# Nanobody variants against a Bacillaceae nucleotidyltransferase family protein

Target sequence, possibly one domain of the protein: MINYEKQLKEMLEQNEEIIHLLSCLSDLDLPFDYYVAAGCVANTVWNQLSGNAIDYGISDIDLVYYDKGNQLSEREFQQILSSMIKSFPYQLDIKNQANVHFWYEEKFGFAIPAYTSINEAIASWPTTATAVGVKMEKNDKMTMYAPYHLDDLFNMRIVPNKVIVTKEIYEYKARKWKAKWPNLVVYDW

Starting nanobody (VHH): QVQLVESGGGMVQPGGSLRLSCAASGFTFSNYDMSWVRRAPGKGPEWVSSIDPGSETINYADSVKGRFTISRDNAKNTLYLQMNSLKPEDTALYYCAALKDFTDLAHWGQGTQVTVSS

Predicted structure:
Amino acid sequence: MINYEKQLKEMLEQNEEIIHLLSCLSDLDLPFDYYVAAGCVANTVWNQLSGNAIDYGISDIDLVYYDKGNQLSEREFQQILSSMIKSFPYQLDIKNQANVHFWYEEKFGFAIPAYTSINEAIASWPTTATAVGVKMEKNDKMTMYAPYHLDDLFNMRIVPNKVIVTKEIYEYKARKWKAKWPNLVVYDW
Amino acid sequence: QVQLVESGGGMVQPGGSLRLSCAASGFTFSNYDMSWVRRAPGKGPEWVSSIDPGSETINYADSVKGRFTISRDNAKNTLYLQMNSLKPEDTALYYCAALKDFTDLAHWGQGTQVTVSS
């Protein structure tokens, strides 16, 4: 039986900076759902499957959270983490997923349905392989949310998740990723 | 703090040209895919064009292909959109965006208005 969750945990543990971030987040006792997500997960797995350096292509870490009451702004969250973690080598990209619909309406003039949870936000991301979030619990147990499972991620399959992404953006992303990890298998739109 | 500031919009007659700029700060511009997106009155957002960090992958919406040219200057942290042969249908608020690879997240500017009318 292949256990992709165990493999993912073992792969992520090899990056001490990512594990340090996860531990700091667990210590904060945050009153909302959050995950470290997508890019660091995909880079970690595809680098190891391709024989690349563990941090190849990692410059940003995505931290997503769902704080409907806006108790903690993205800037305040950044400030807290910066005070806890000195010399973090990656840029933290912190986004409150409860506010995405306001951002769309403000910028584009159309209302879209609000996300109702962090899980719904993750489930809308561009591909099944990259719709993954991880966090650490206080007991050092890693919690993973992967609504489309981990099979596509670990088998290097790029499959479109046709919730928000357009065909044009999907094909652009897939071409870019294929150049970085040539063993990726890109499925048609 | 991430900032994207668009400029170069204005009023122009059909057939005219404009060059939009987007000045970026607060992030490593040279690592980001960049896009132009526009919103016409009463319509939803429309993707216009995207360009990767190395300017090797460039895509355009069919409605602007052949008339618009996206470019970037990584030394100046600036994204450009050269708009030629402008039509009334190009009237919109134009935003630049720094795209994330793996999520629907992006950094957006405030937009610059382009108005094409007689």
């Amino acid at each position: 039986m292949i256990n992709y969750e165990k493999q993912l945990k073992e792969m992520l543990e090899q990056n001490e900076e990512i594990i340090h971030l996860l531990s700091c987040l667990s210590d904060l006792d945050l009153p909302f759902d959050y995950y470290v997500a997508a890019g660091c997960v995909a880079n970690t797995v595809w680098n190891q499957l391709s024989g690349n350096a563990i941090d190849y292509g990692i410059s940003d870490i995505d931290l997503v959270y769902y704080d409907k009451g806006n108790q903690l702004s993205e800037r305040e969250f950044q400030q807290i983490l910066s005070s806890m973690i000195k010399s973090f080598p990656y840029q933290l990209d912190i986004k409150n997923q409860a506010n995405v619909h306001f951002w769309y309406e403000e910028k584009f003039g159309f209302a879209i349905p609000a996300y109702t949870s962090i899980n719904e936000a993750i489930a809308s991301w561009p591909t099944t392989a990259t719709a993954v979030g991880v966090k650490m619990e206080k007991n050092d147990k890693m919690t993973m949310y992967a609504p489309y499972h981990l099979d596509d991620l670990f088998n290097m399959r790029i499959v479109p998740n046709k919730v928000i992404v357009t065909k044009e953006i999907y094909e652009y992303k897939a071409r870019k990723w294929k150049a970085k990890w040539p063993n990726l298998v890109v499925y048609d739109w | 703090q991430v900032q994207l500031v668009e400029s170069g919009g204005g009023m122009v007659q059909p057939g005219g040209s404009l060059r939009l700029s987007c000045a970026a700060s607060g992030f490593t511009f040279s690592n980001y895919d960049m896009s132009w997106v526009r919103r016409a009155p009463g319509k939803g957002p429309e993707w216009v064009s995207s360009i990767d960090p190395g300017s090797e992958t460039i895509n355009y919406a069919d409605s602007v292909k052949g008339r618009f040219t996206i470019s970037r200057d990584n030394a100046k942290n600036t994204l450009y959109l050269q708009m030629n042969s402008l039509k009334p249908e190009d009237t919109a608020l134009y935003y630049c965006a720094a795209l994330k690879d793996f999520t629907d997240l992006a950094h957006w500017g405030q937009g610059t208005q382009v108005t094409v009318s007689s």

The target site includes an acidic patch (Asp60, Asp62, Asp93), a pocket around Ala38, Thr130 and Trp177, a loop bearing Trp125, and a helix presenting Tyr172, Arg175 and Lys176. The nanobody's CDR loops cover these features, while its framework rests on target Lys107 and Phe108.

All structures and outcomes here reflect a computational prediction of the interface, with nothing measured at the bench. Numbering is sequential along each chain, not by an antibody scheme. Each round mutates the current lead, initially the starting nanobody, and is compared with it.

## Round 1: p.Leu105Gly

Binder Leu105, in CDR3, lies against target Lys95. With glycine, predicted binding is essentially unchanged, and the current lead stays. Gly105 has no stable partner, and contacts elsewhere are both gained and lost, so the leucine's packing seems dispensable.

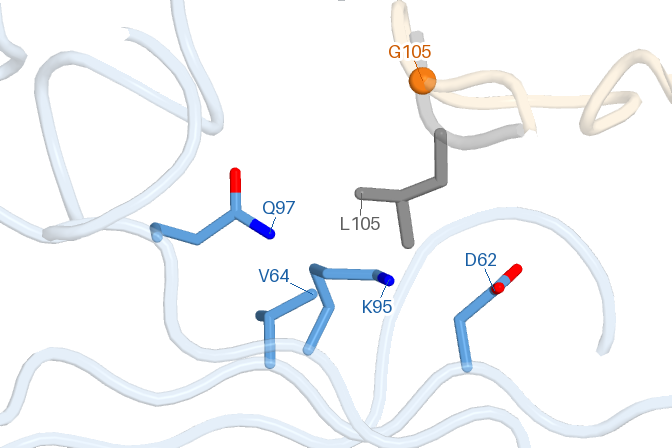
The p.Leu105Gly site, with the old side chain gray, the new residue orange, and target residues including Val64 and Lys95 blue. The close-ups each come from a single predicted structure, whose polar contacts are dashed; only those that persist from model to model count as bonds in the text.

## Round 2: p.Thr103Phe

Thr103 in CDR3 rests on target Trp125. The phenylalanine variant comes out behind in the prediction and is dropped. It cannot be placed reliably on the target, perhaps because the ring needs more room than threonine does.

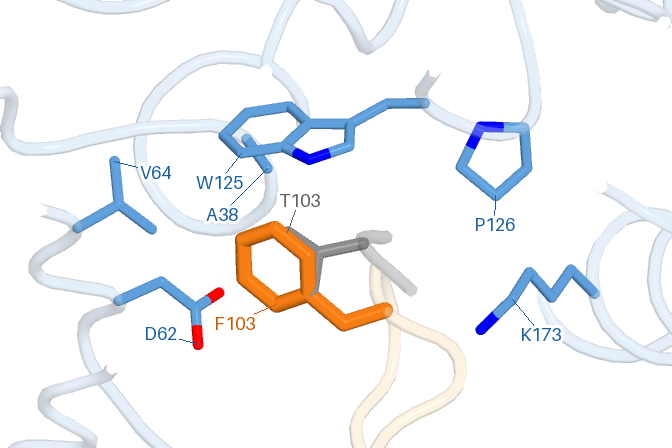
The p.Thr103Phe site with target Asp62, Trp125 and Pro126.

## Round 3: p.Asp104Lys

Asp104 in CDR3 hydrogen-bonds to target Ser124 and touches Trp125 and Ile164. Predicted binding is weaker with lysine, so the current lead stands. The variant's position is uncertain, but a long, positive side chain may be a poor substitute for a short hydrogen-bonding one.

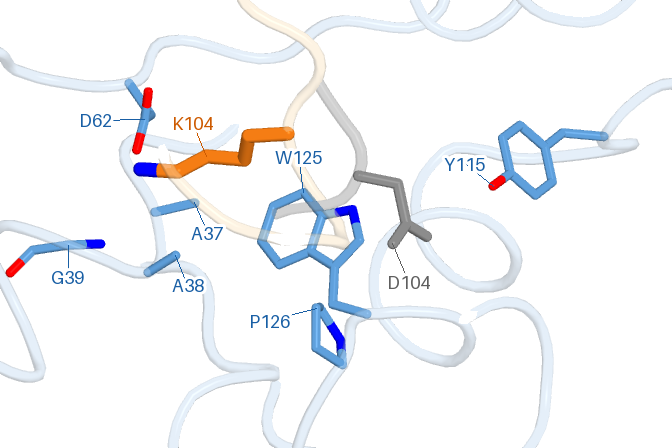
The p.Asp104Lys variant laid onto the earlier design's pose, with target Tyr115, Trp125 and Pro126.

## Round 4: p.Asp104Asn

The same aspartate, bonded to target Ser124, becomes its neutral amide. The modelled interface improves greatly, and this variant becomes the current lead. Asn104 keeps the aspartate's contacts and adds hydrogen bonds to target Tyr115 and the Ser124 backbone. An amide can donate hydrogen bonds as well as accept them, and costs less to bury than a charge, which probably explains the gain.

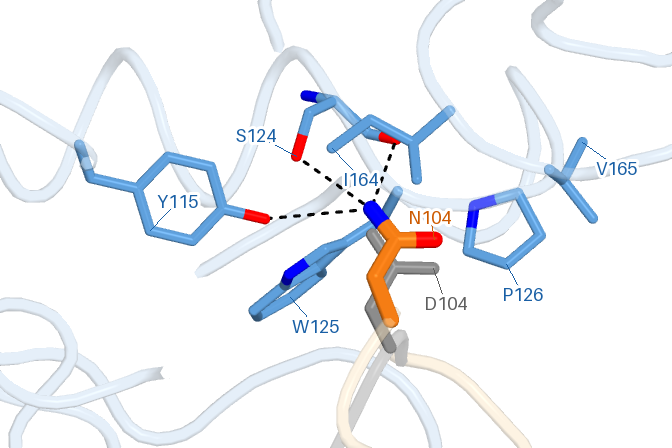
The p.Asp104Asn site with target Tyr115, Ser124, Trp125 and Ile164.

## Round 5: p.Leu105Met

Methionine replaces the CDR3 leucine beside target Lys95. The variant scores about level with the current lead and is not kept. Met105 makes the same contact, and binder Ile58 gains a backbone hydrogen bond to target Arg175. Position 105 appears tolerant.

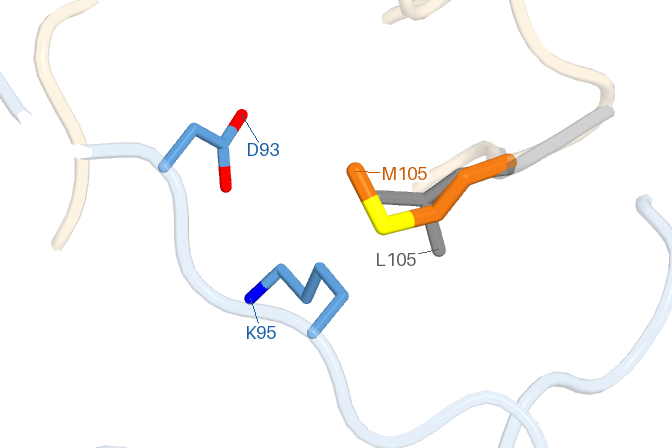
The p.Leu105Met site with target Asp93 and Lys95.

## Round 6: p.Ile51Thr/p.Asp101Leu

Ile51 in CDR2 only grazes target Tyr172. Asp101 in CDR3 forms a salt bridge with target Lys176, hydrogen-bonds to Trp177 and bonds through its backbone to Lys173. Predicted binding is reduced, and neither mutation is retained.

Thr51 remains marginal. Leu101 keeps the backbone bond but trades the other polar contacts for packing. Losing the charge pair is a plausible cause, although the two mutations are not tested separately.

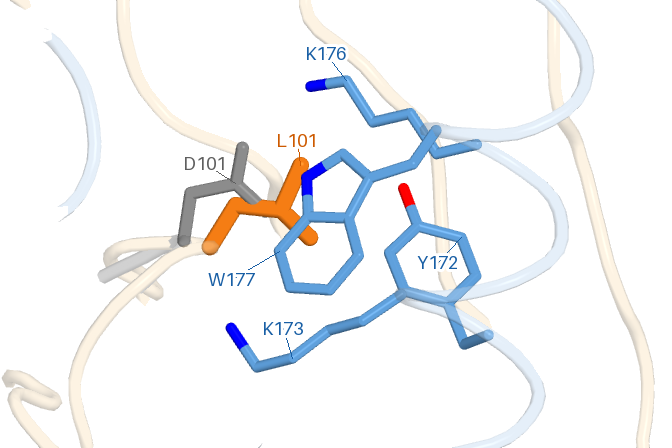
The p.Asp101Leu site with target Lys173, Lys176 and Trp177.

## Round 7: p.Asn104Leu

Binder Asn104 bonds to target Tyr115 and Ser124 while lying against Trp125 and Ile164. The leucine variant scores far below the current lead and is discarded. Of those contacts, only Ile164 survives. Leucine is roughly asparagine's size, so the missing hydrogen bonds are the likely problem.

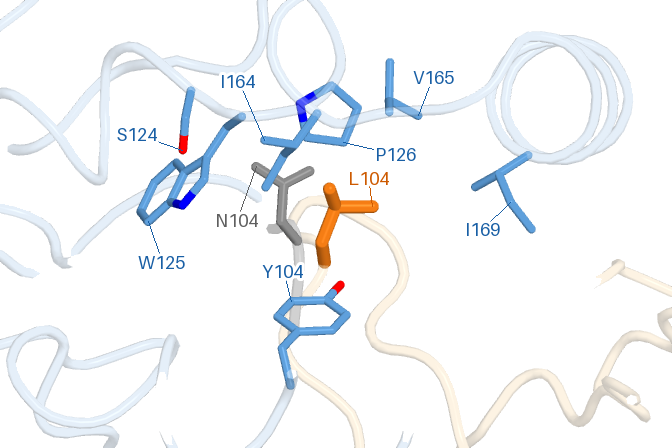
The p.Asn104Leu site with target Ser124, Trp125 and Ile164.

## Round 8: p.Ala106Glu

Ala106 in CDR3 touches target Trp103. Glutamate leaves predicted binding about the same, and alanine stays. Glu106 hydrogen-bonds to target Tyr104 instead, apparently an even exchange.

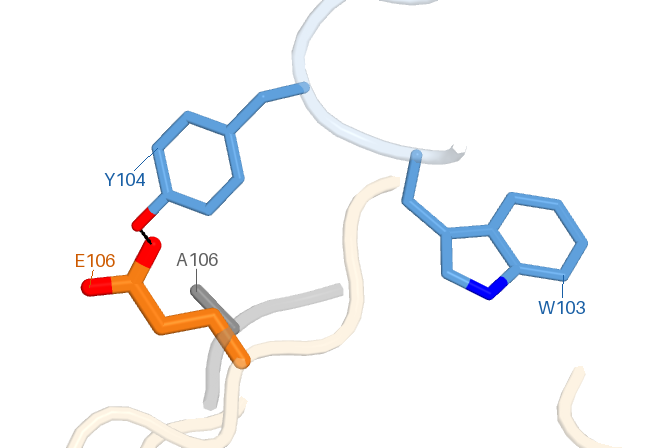
The p.Ala106Glu site with target Trp103 and Tyr104.

## Round 9: p.Phe102Ile

Phe102 in CDR3 occupies the pocket formed by target Ala38, Gly39, Thr130 and Trp177. With isoleucine the modelled interface deteriorates sharply, and the mutation is dropped. No dependable binding geometry emerges. A shorter side chain that branches near the backbone may fail to reach into the pocket.

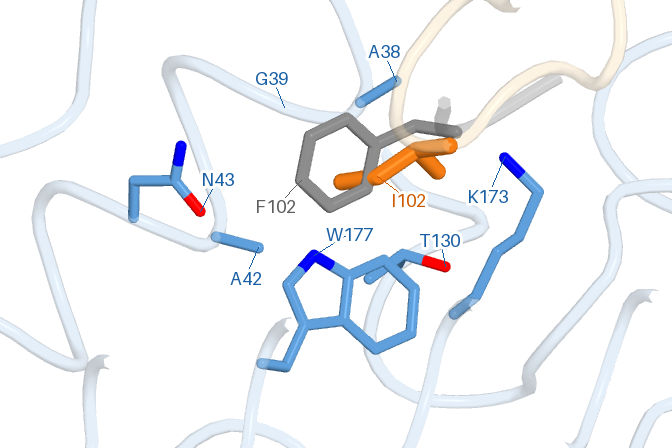
The p.Phe102Ile site with target Ala38, Gly39, Thr130 and Trp177.

## Round 10: p.Asp33Met

Asp33 in CDR1 hydrogen-bonds to target Tyr172 and forms a salt bridge with Lys176. Predicted binding is much weaker with methionine, so aspartate remains. The prediction does not settle on a placement, possibly because methionine can replace neither polar link to the helix.

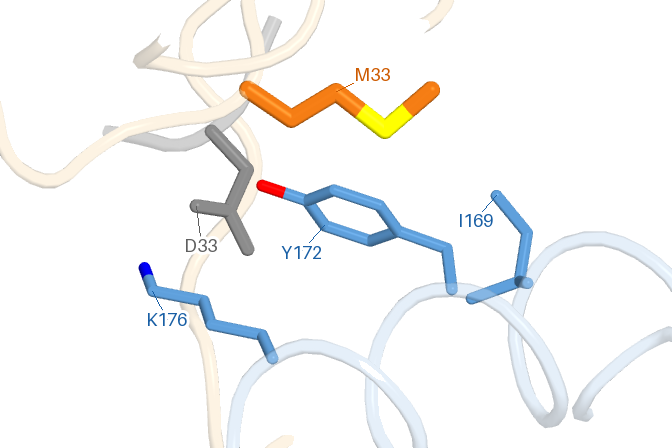
The p.Asp33Met site with target Ile169, Tyr172 and Lys176.

## Round 11: p.Ser50Thr/p.Thr57Ile

Both CDR2 residues touch target Tyr172, and Thr57 also meets target Arg175 and Lys176. The pair comes out behind in the prediction and is set aside. Both new residues still touch Tyr172, but Ile57 loses Arg175, and several contacts shift elsewhere. Extra bulk may disturb the fit along the helix, though either mutation could be responsible.

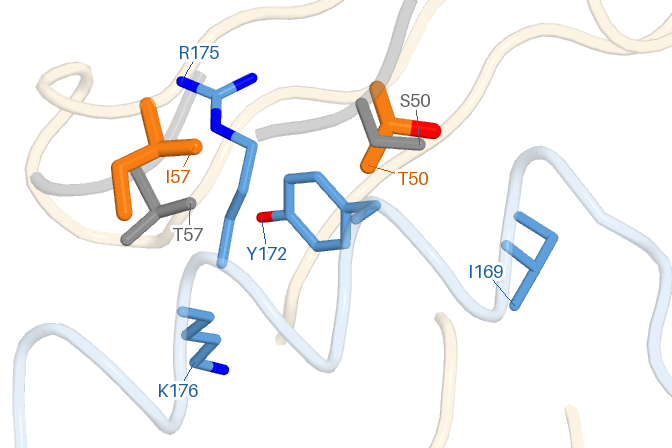
The p.Ser50Thr/p.Thr57Ile sites with target Tyr172, Arg175 and Lys176.

## Round 12: p.Asn31His/p.Phe102Lys

Asn31 in CDR1 skims target Ser59, Asp60 and Gln91, while binder Phe102 sits in the pocket beside target Trp177. Predicted binding is greatly improved, and both mutations enter the current lead.

His31 packs against and hydrogen-bonds to target Asp60 and Gln91. Lys102 keeps the pocket contacts, adds target Ala42 and Trp46, and hydrogen-bonds to Asn43. Lysine's hydrocarbon stem may stand in for the ring while its amine finds a polar partner. Binder Ile58 also gains a backbone bond to target Arg175. The gain cannot be assigned to either mutation alone.

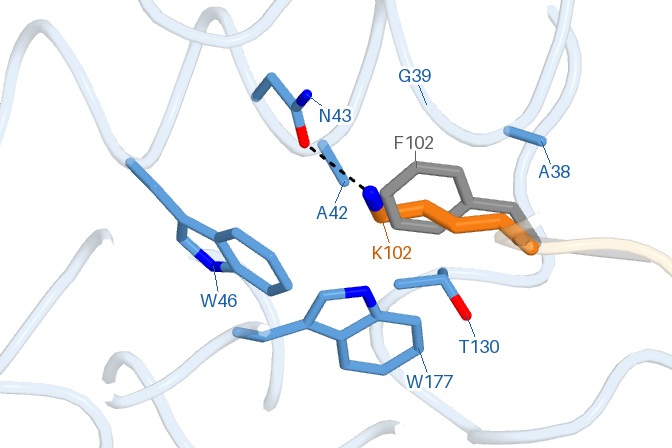
The p.Phe102Lys site with target Ala42, Asn43, Trp46 and Trp177.

## Round 13: p.Thr103Arg/p.Asn104Asp

These CDR3 neighbours both rest on target Trp125, and Asn104 also bonds to target Ser124 and touches Ile164. The variant scores far below the current lead and is not adopted.

Arg103 forms salt bridges with target Asp62 and Asp93 and packs against Val64 and Trp125, but binder Asp104 loses the Ser124 bonds and makes only faint contact. A bulky arginine, a charge replacing the amide, or both may outweigh the new salt bridges.

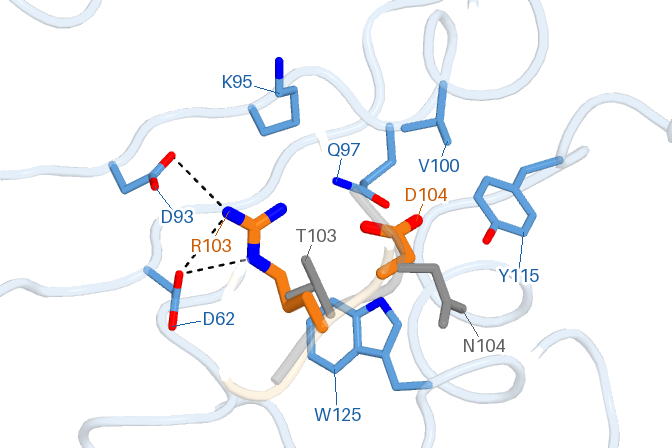
The p.Thr103Arg/p.Asn104Asp sites with target Asp62, Asp93, Tyr115 and Trp125.

## Round 14: p.Asn59Ser

Asn59 in CDR2 lies against target Tyr172 and Arg175, hydrogen-bonding to the latter. Serine comes out ahead in the prediction and joins the current lead. It keeps the hydrogen bond and gives up the packing, so the contacts alone do not explain the improvement.

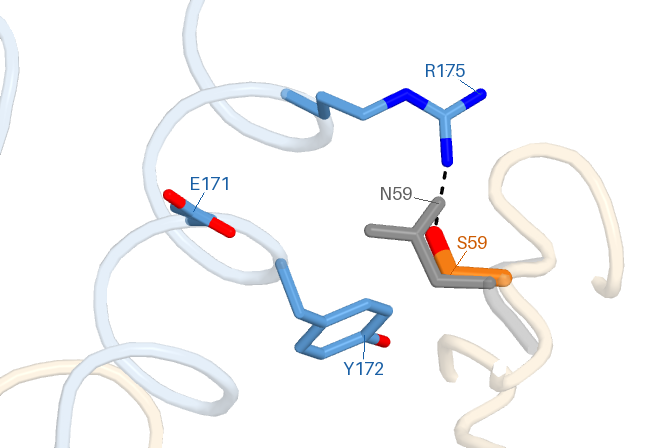
The p.Asn59Ser site with target Glu171, Tyr172 and Arg175.

## Round 15: p.Asp52Trp/p.Lys102Tyr

Asp52 in CDR2 touches target Lys176 and bonds through its backbone to Tyr172. Binder Lys102 spans the pocket to target Asn43. The modelled interface deteriorates markedly, and both mutations are dropped.

Trp52 spreads over target Tyr172, Arg175, Lys176 and Ala179, and Tyr102 hydrogen-bonds to target Asn43 and Trp177. However, binder Thr28 and His31 lose their respective bonds to target Gln91 and Asp60. One or both rings may shift the nanobody at CDR1's expense.

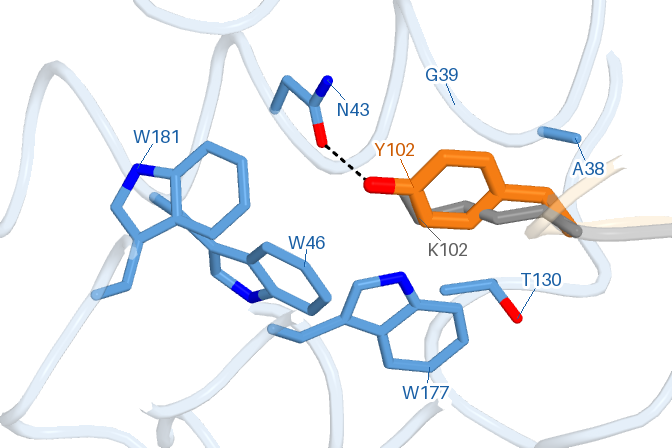
The p.Lys102Tyr site with target Asn43, Trp46 and Trp177.

## Round 16: p.Thr28Lys

Thr28 in CDR1 touches and hydrogen-bonds to target Gln91. Predicted binding is effectively unchanged with lysine, and threonine stays. Lys28 retains the packing without the bond, suggesting that this bond contributes little.

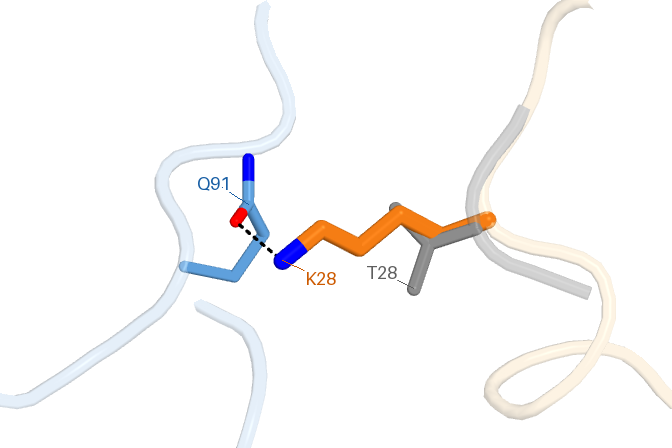
The p.Thr28Lys site with target Gln91.

## Round 17: p.Thr57Leu

Thr57 in CDR2 sits against target Tyr172, Arg175 and Lys176. Leucine gives weaker predicted binding and is not kept. It touches the same residues, but neighbouring binder Ile58 loses its backbone bond to target Arg175. As may happen in round 11, a larger nonpolar side chain could nudge CDR2 out of position.

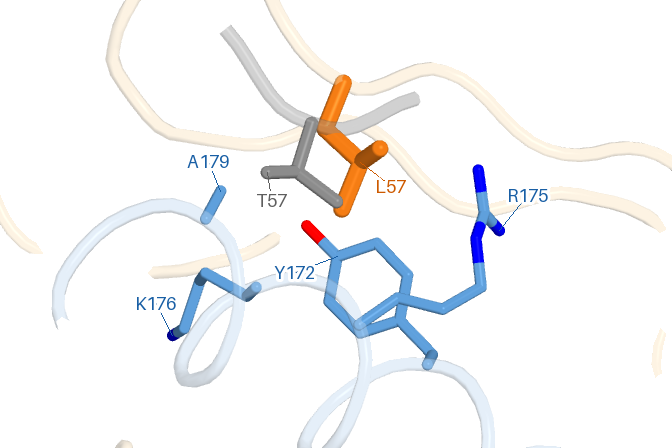
The p.Thr57Leu site with target Tyr172, Arg175 and Lys176.

## Final design

The best design is the lead from round 14, p.Asn31His/p.Asn59Ser/p.Phe102Lys/p.Asp104Asn. Its predicted binding is much stronger than that of the starting nanobody, and its interface is modelled with confidence.

Final sequence: QVQLVESGGGMVQPGGSLRLSCAASGFTFSHYDMSWVRRAPGKGPEWVSSIDPGSETISYADSVKGRFTISRDNAKNTLYLQMNSLKPEDTALYYCAALKDKTNLAHWGQGTQVTVSS

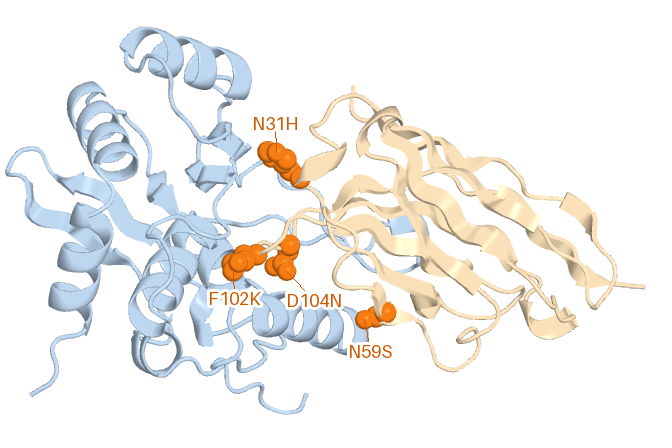
The whole final complex, with the target pale blue, the binder pale orange, and side chains that differ from the start as orange spheres.

## What this target wants from a binder

In CDR3, the predictions most clearly favor asparagine at 104, a neutral hydrogen-bond donor and acceptor beside target Ser124. Position 102 appears to need reach into the pocket, and lysine is favored there when paired with His31 in CDR1. Compact threonine suits 103. Binder Lys100 pairs with the target's acidic patch, though it is never varied.

Along the target helix, the predictions favor binder Asp33 and, less certainly, Asp101 as partners for target Lys176. Small polar residues, Thr57 and Ser59, suit CDR2. Binder positions 28, 105 and 106 tolerate the substitutions tried.

The predictions argue against charged or purely hydrophobic residues at 104, isoleucine at 102, methionine at 33, and extra bulk at 57 or 103. They also disfavor combining Trp52 with Tyr102, where added local contacts come with losses elsewhere in the interface.